# A nanobody against a Nocardiopsaceae amidase

A tryptophan in a surface loop is the landmark of this site on N-acetylmuramoyl-L-alanine amidase from Nocardiopsaceae. All three binding loops (CDRs) of the starting nanobody touch it. Every structure and binding effect described here comes from computation, with no laboratory measurement behind it.

Target sequence: MVNIVSRADWGARKPRNRTTTTWSSRTEFVVHYSEGPTTQTPRQIQDFHMDGNGWSDIGYNFLVAADGTVYEGRGWLVIGAHASNHNTAGIGVCFIGRDGDATAAVRDSIREMYEEALRLGENELDKLGHRDVNSTDCPGDDLYAWVREGMPASGSGGAA

Starting nanobody: QVQLVESGGGVVQPGRSLRLSCAASGSISSLNVMGWYRQAPGKQRELVASIILEGDETNYADSVKGRFTISRDNSKNTMYLQMNSLKPEDTAVYYCYANDGGPEGPGFGSGGIYWGQGTQVTVSS

Structure prediction before any mutation:
Amino acid sequence: MVNIVSRADWGARKPRNRTTTTWSSRTEFVVHYSEGPTTQTPRQIQDFHMDGNGWSDIGYNFLVAADGTVYEGRGWLVIGAHASNHNTAGIGVCFIGRDGDATAAVRDSIREMYEEALRLGENELDKLGHRDVNSTDCPGDDLYAWVREGMPASGSGGAA
Amino acid sequence: QVQLVESGGGVVQPGRSLRLSCAASGSISSLNVMGWYRQAPGKQRELVASIILEGDETNYADSVKGRFTISRDNSKNTMYLQMNSLKPEDTAVYYCYANDGGPEGPGFGSGGIYWGQGTQVTVSS
């Protein structure tokens, strides 16, 4: 079971609107970065997406801070705004940071979210970076290489 | 690579209606949201309404909810804003807006964000 900081606990604004999907539609797990500083908060990202981009809510389904903390974005079954034409099929998980900032804690948390999605859902999920489905550098070369390796665990020898 | 052309602005009395149009052309297949922002004199540009093109989900600023309706006609690549029950505080330049960018980045940049030149709406007696 993954600890997820709820929308209420991080002070999320109410979404302007939301549209749900079903687990049977979820076939992709899409990894992102925010391309901002690791000190960026989920609320700052939400404000940017809602006020700057005109979106209904924070675009990601979940977010992961540099210390590995997982934040609830739109959640499991709300259609995101994170990857054009892949928002119904894709669960979008965003590392808050730039290329090279992701730690083992971040990778472990992203992997745990992937495994939780498999446990909750009905389908295998393609492990993707945002750049696999859209024209973008996201999620940066470092994190993307890890995604392409199959999102391996940080290693049993390193875990305390 | 995306061009947006607004039309339909004008001067109207309070309580009347206007319909704005925005025709999109160019590389429009990658757009993910279209909408309307407005800027009143001395104020910052603010969202009025948007439509999420994947699934046609609409969004409205609280100040216009129930009075304005955003819609689009895919066959003409045209978006509309029906503005009913207009008030003096709706007076602004209205900008058509489109975005094909992703969720990443520190904010509005030149890549992936497109603006029309604006159309004036004036509500006065």

Numbering runs sequentially along each chain, without an antibody scheme. Swaps are always in the nanobody, and each mutant is built on and compared with the current lead, initially the starting design.

## Around the target's Trp55 loop

The first mutant has tryptophan in place of Ser30, aspartate in place of Asn59 and phenylalanine in place of Tyr97. Ser30 grazes target Ser84, while Asn59 lies against target Arg16 and hydrogen-bonds to Ser56. Tyr97 rests on target Asn53 and bonds to the backbone there and at Gly52. Predicted binding is greatly reduced, with no reliable pose. Losing the tyrosine hydroxyl is one plausible cause among the three swaps.

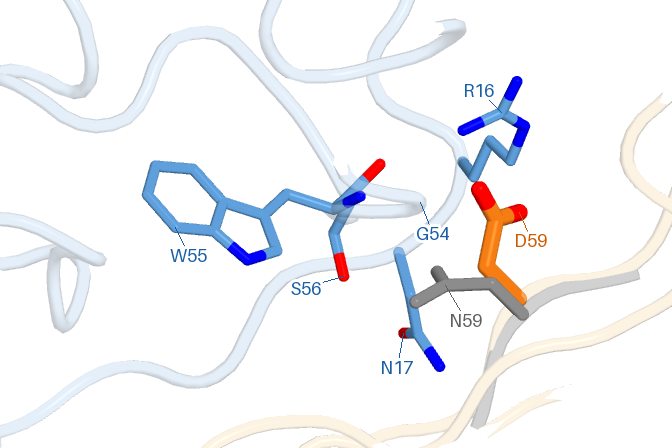
Aspartate in place of Asn59, overlaid on the lead's pose near target Arg16 and Ser56, with the old side chain gray, the new one orange and target residues blue. Dashes in these pictures mark polar contacts in a single prediction; the text counts only contacts that most of the models share.

Next come aspartate in place of Asn99, which hydrogen-bonds to target Asn53, and isoleucine in place of Gly101, which brushes target Trp55. The modelled interface deteriorates sharply and the nanobody cannot be placed with confidence. Aspartate lacks the amide's hydrogen-bond donor, and isoleucine may crowd the loop.

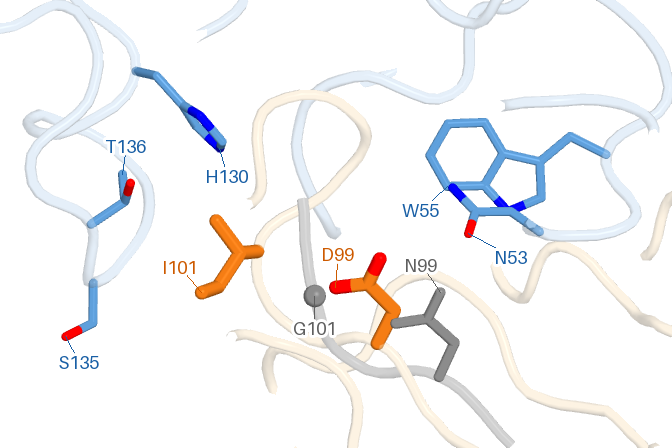
Aspartate and isoleucine in place of Asn99 and Gly101, near target Asn53 and Trp55.

## CDR3 and its neighbours

Valine in place of Thr58 is paired with alanine in place of Phe108. Thr58 bonds through its backbone to target Asn17, and Phe108 leans on target Gly52. The modelled interface improves, and both swaps enter the current lead. Val58 keeps the backbone bond. Ala108 finds different partners, packing against target Tyr33 and Glu35 and making backbone bonds to Thr136 and Asp137, while nanobody Glu104 loses its packing on target Ser34. The smaller side chain may let CDR3 reseat, though neither swap is tested alone.

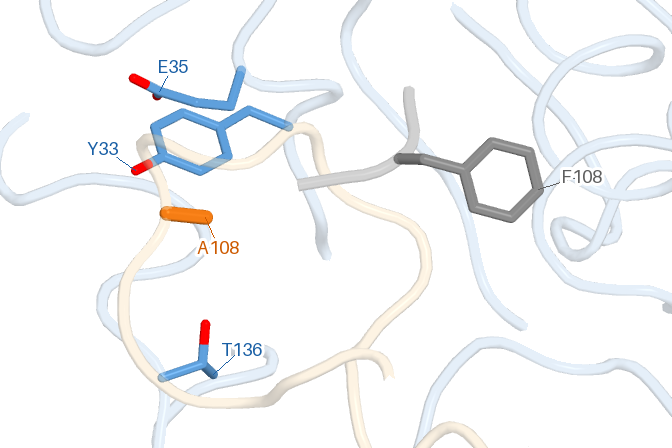
Alanine in place of Phe108, with the old binder overlaid on the new pose, beside target Tyr33, Glu35 and Thr136.

At the CDR3 tip, a mutant carries leucine in place of Pro103 and alanine in place of Glu104. The proline nestles among target Trp55, Tyr60, His82 and His130, its backbone bonded to His49. The glutamate touches target Tyr33 and Cys138 and bonds to His130 and Thr136. Predicted binding falls steeply, leaving no dependable pose. Leucine probably fits the aromatic pocket less well than a compact ring, and alanine cannot make the carboxylate's bonds.

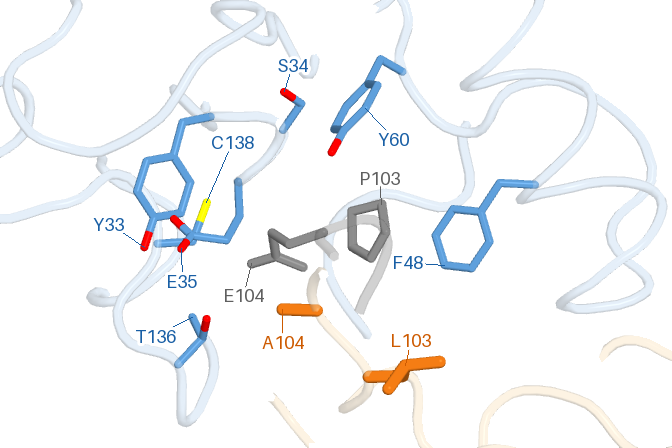
Leucine and alanine in place of Pro103 and Glu104, overlaid on the lead's pose near target Tyr33, Tyr60 and Cys138.

Another puts isoleucine in place of Asn99, asparagine in place of Gly102 and histidine in place of Gly105. Asn99 bonds to target Asn53, Gly102 skims target Asn53 and Trp55, and Gly105 pairs backbones with target Ser34. The modelled interface deteriorates badly, and no clear arrangement emerges. Isoleucine forfeits a hydrogen bond, and the loop may need the backbone angles that glycine allows.

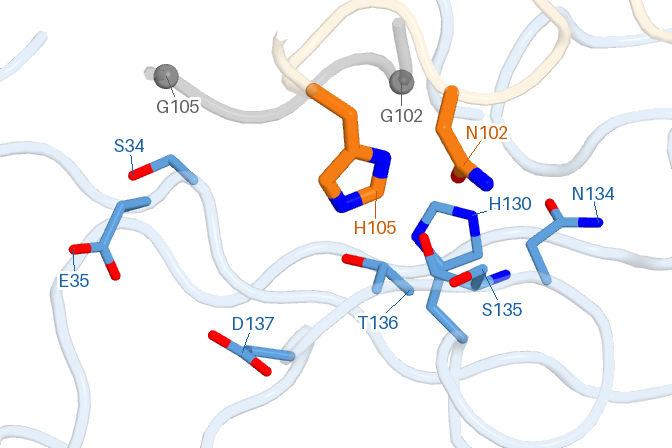
Histidine and asparagine in place of Gly105 and Gly102, overlaid on the lead's pose near target Ser34 and His130.

Now take aspartate in place of Gly55, alanine in place of Gly107 and phenylalanine in place of Ala108. Gly55 has no lasting contact, Gly107 grazes target Glu35 and Asp137, and Ala108 sits against target Tyr33 and Glu35. Predicted binding is much reduced, and the pose becomes uncertain. The ring may not fit the reseated loop, but the starting design accommodates it, so the other swaps may matter too.

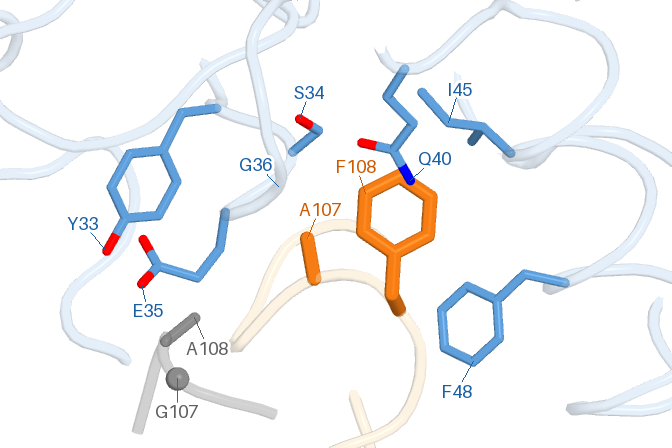
Phenylalanine and alanine in place of Ala108 and Gly107, overlaid on the lead's pose near target Tyr33 and Glu35.

Arginine in place of Tyr97 and glutamate in place of Asn99 alter two residues that hydrogen-bond to target Asn53. The result is a far poorer modelled interface, without a trustworthy pose. Longer, charged side chains likely match this neutral turn poorly.

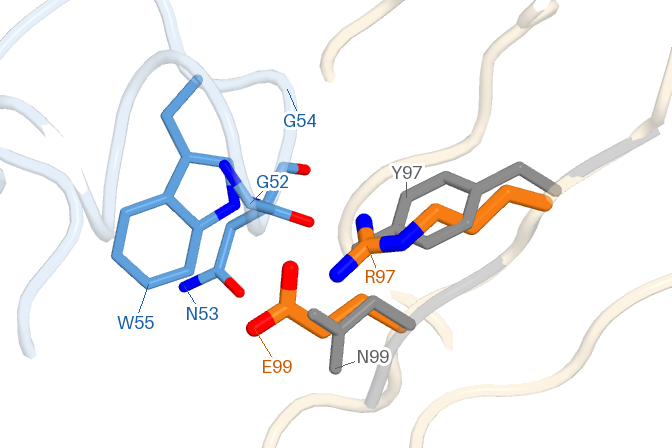
Arginine and glutamate in place of Tyr97 and Asn99, overlaid on the lead's pose by target Gly52 and Asn53.

## CDR2 and CDR3 together

Threonine in place of Ser50 comes with serine in place of Gly109. Ser50 bonds to the backbone of target Gly54, and Gly109 only just reaches target Asp137. Predicted binding is reduced. Thr50 keeps the bond and adds packing on Gly54, while Ser109 makes no steady contact. These contacts do not explain the decline.

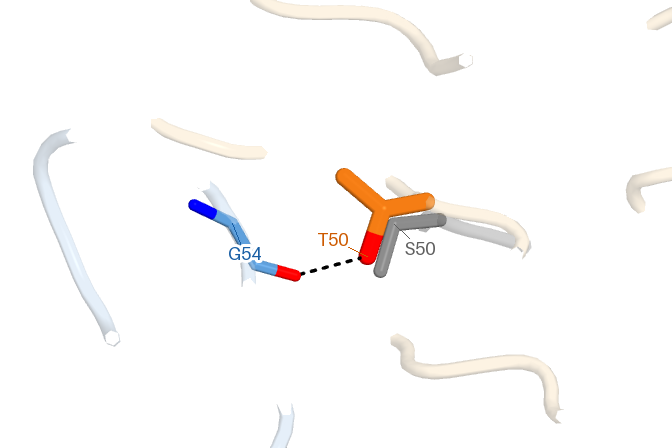
Threonine in place of Ser50, beside target Gly54.

The next mutant has tyrosine in place of Pro103, in the target's aromatic pocket, and phenylalanine in place of Ala108, against target Tyr33 and Glu35. The modelled interface deteriorates severely and yields no convincing pose. Either large ring could overfill its space.

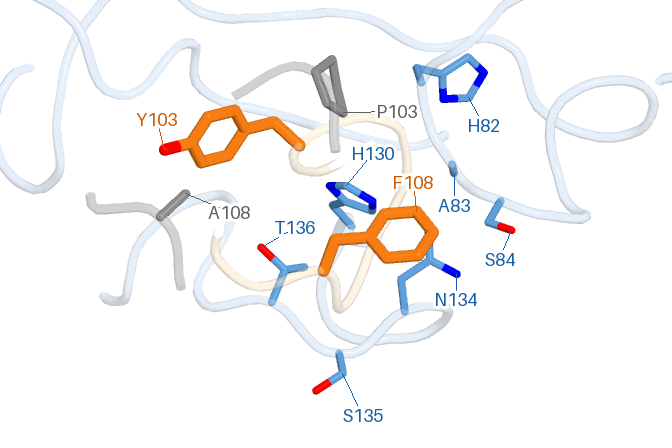
Tyrosine and phenylalanine in place of Pro103 and Ala108, overlaid on the lead's pose near target His82, His130 and Thr136.

Phenylalanine in place of Ala108 recurs, with phenylalanine in place of Glu57 and alanine in place of Gly101. Glu57 lies on target Asn17 and bonds to Arg18, Thr19 and Ser56, while Gly101 brushes target Trp55. Predicted binding drops far below the lead's, with no settled placement. Added bulk at all three positions is a possible cause.

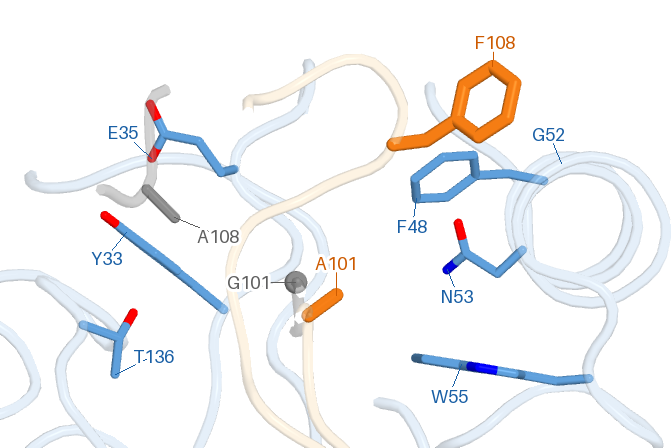
Phenylalanine and alanine in place of Ala108 and Gly101, overlaid on the lead's pose near target Tyr33, Glu35 and Trp55.

Consider threonine in place of Ser50, arginine in place of Glu54 and serine in place of Asn59. The original residues bond, respectively, to target Gly54, to Asn85 and Asn87, and to Ser56. The modelled interface deteriorates greatly and has no reliable pose. Since Thr50 allows a pose in an earlier mutant, suspicion falls more on the charge reversal or the shortened side chain at 59.

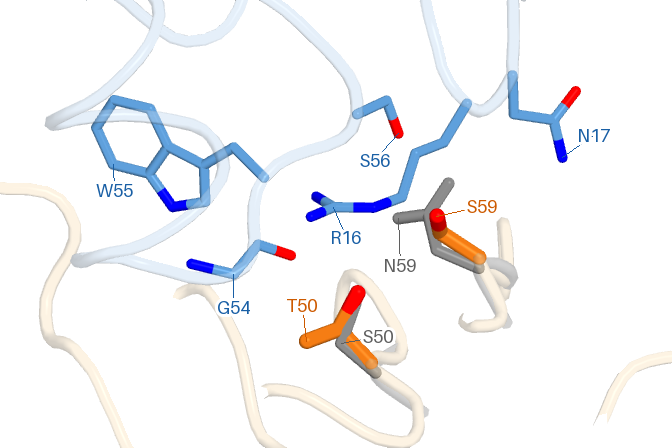
Serine and threonine in place of Asn59 and Ser50, overlaid on the lead's pose near target Arg16, Gly54 and Ser56.

Glycine in place of Glu54 joins tyrosine in place of Pro103 and glycine in place of Ser110. Glu54 holds target Asn85 and Asn87, Pro103 fills the aromatic pocket, and Ser110 grazes target Ser135. Predicted binding is heavily reduced, and the docking is unresolved. Lost glutamate bonds and a crowded pocket could both contribute.

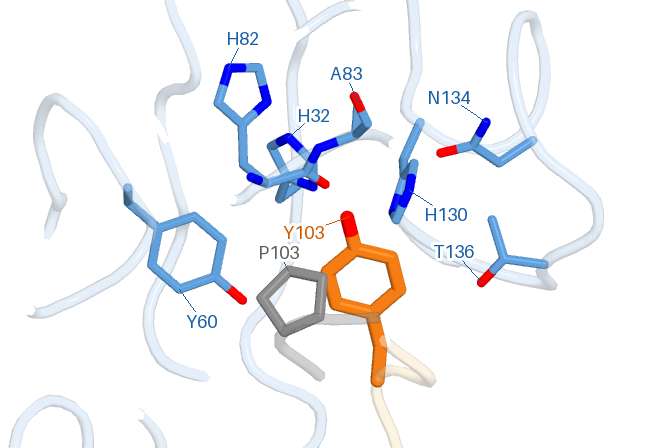
Tyrosine in place of Pro103, overlaid on the lead's pose among target Tyr60, His82 and His130.

## The Asn17 edge and the Trp55 loop

Here the swaps are leucine in place of Glu57, tyrosine in place of Val58 and asparagine in place of Gly109. Glu57 bonds to target Arg18, Thr19 and Ser56, Val58 bonds through its backbone to target Asn17, and Gly109 skims target Asp137. Predicted binding is improved, and all three swaps pass into the current lead. Leu57 retains only the packing on Asn17, Tyr58 keeps the backbone bond, and Asn109 has no stable partner. The contacts do not account for the gain, though the glutamate's bonds may barely repay the cost of shedding water.

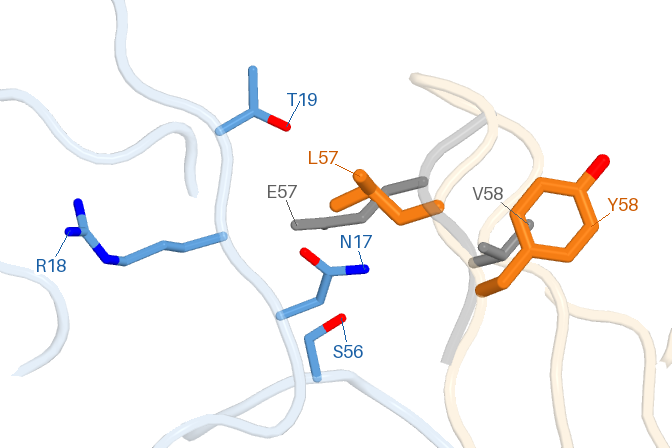
Leucine and tyrosine in place of Glu57 and Val58, near target Asn17, Arg18 and Thr19.

A further mutant has glycine in place of Ser50, phenylalanine in place of Leu57 and serine in place of Gly105. These positions contact target Gly54, Asn17 and Ser34, respectively. The modelled interface deteriorates drastically, and no firm pose is found. Possible causes are the missing hydroxyl, an oversized ring and a more constrained CDR3 backbone.

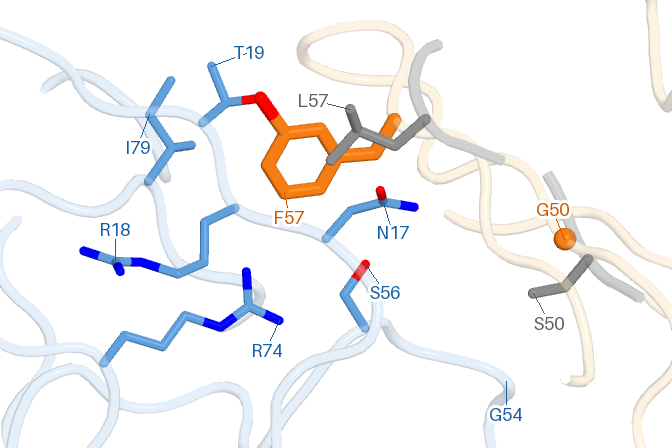
Phenylalanine and glycine in place of Leu57 and Ser50, overlaid on the lead's pose near target Asn17 and Gly54.

Leucine in place of Tyr58 accompanies isoleucine in place of Tyr97. Tyr58 makes the backbone bond to target Asn17, and Tyr97 bonds to the backbone of target Gly52 and Asn53. Predicted binding is far weaker, with the placement in doubt. Position 58 accepts threonine, valine and tyrosine, so losing Tyr97 is the likelier cause.

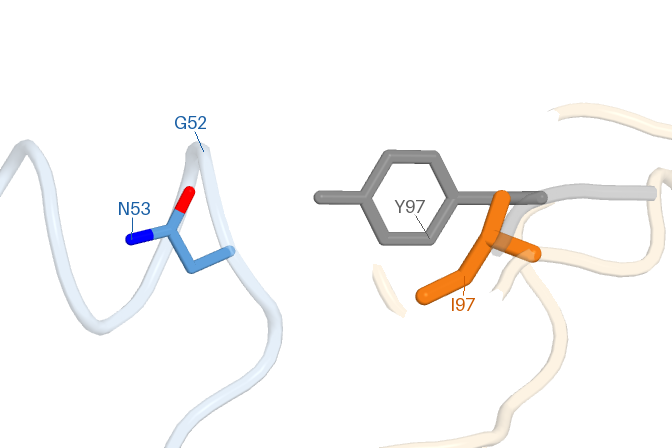
Isoleucine in place of Tyr97, overlaid on the lead's pose beside target Gly52 and Asn53.

## What the site asks of a binder

The best design differs from the start at Leu57, Tyr58, Ala108 and Asn109. Its predicted binding is greatly improved and its modelled pose is confident, although Ala108 now packs only on target Glu35.

Final nanobody: QVQLVESGGGVVQPGRSLRLSCAASGSISSLNVMGWYRQAPGKQRELVASIILEGDLYNYADSVKGRFTISRDNSKNTMYLQMNSLKPEDTAVYYCYANDGGPEGPGANSGGIYWGQGTQVTVSS

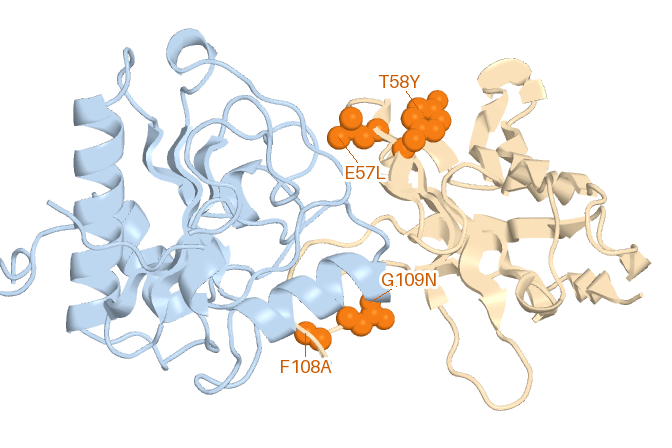
The final complex, with the target pale blue, the nanobody pale orange and side chains that differ from the start as orange spheres.

Because every mutant combines swaps, individual preferences remain inferences. The predictions favor neutral hydrogen-bonding side chains along the target's Asp51 to Ser56 stretch, supplied by nanobody Tyr37, Ser50, Asn59, Tyr97 and Asn99. They favor nonpolar Val33 and Ile52 against target Trp55, and compact Pro103 in the aromatic pocket. Glu104 supplies a carboxylate for target His130, and Glu54 another for target Asn85 and Asn87.

There is more freedom beside target Asn17, where leucine suits position 57 and position 58 binds through its backbone. In CDR3, the predictions favor a small residue at 108 and glycines at 101, 102, 105 and 107. They argue against bulk at these positions or at 103, and against new charges facing target Asn53.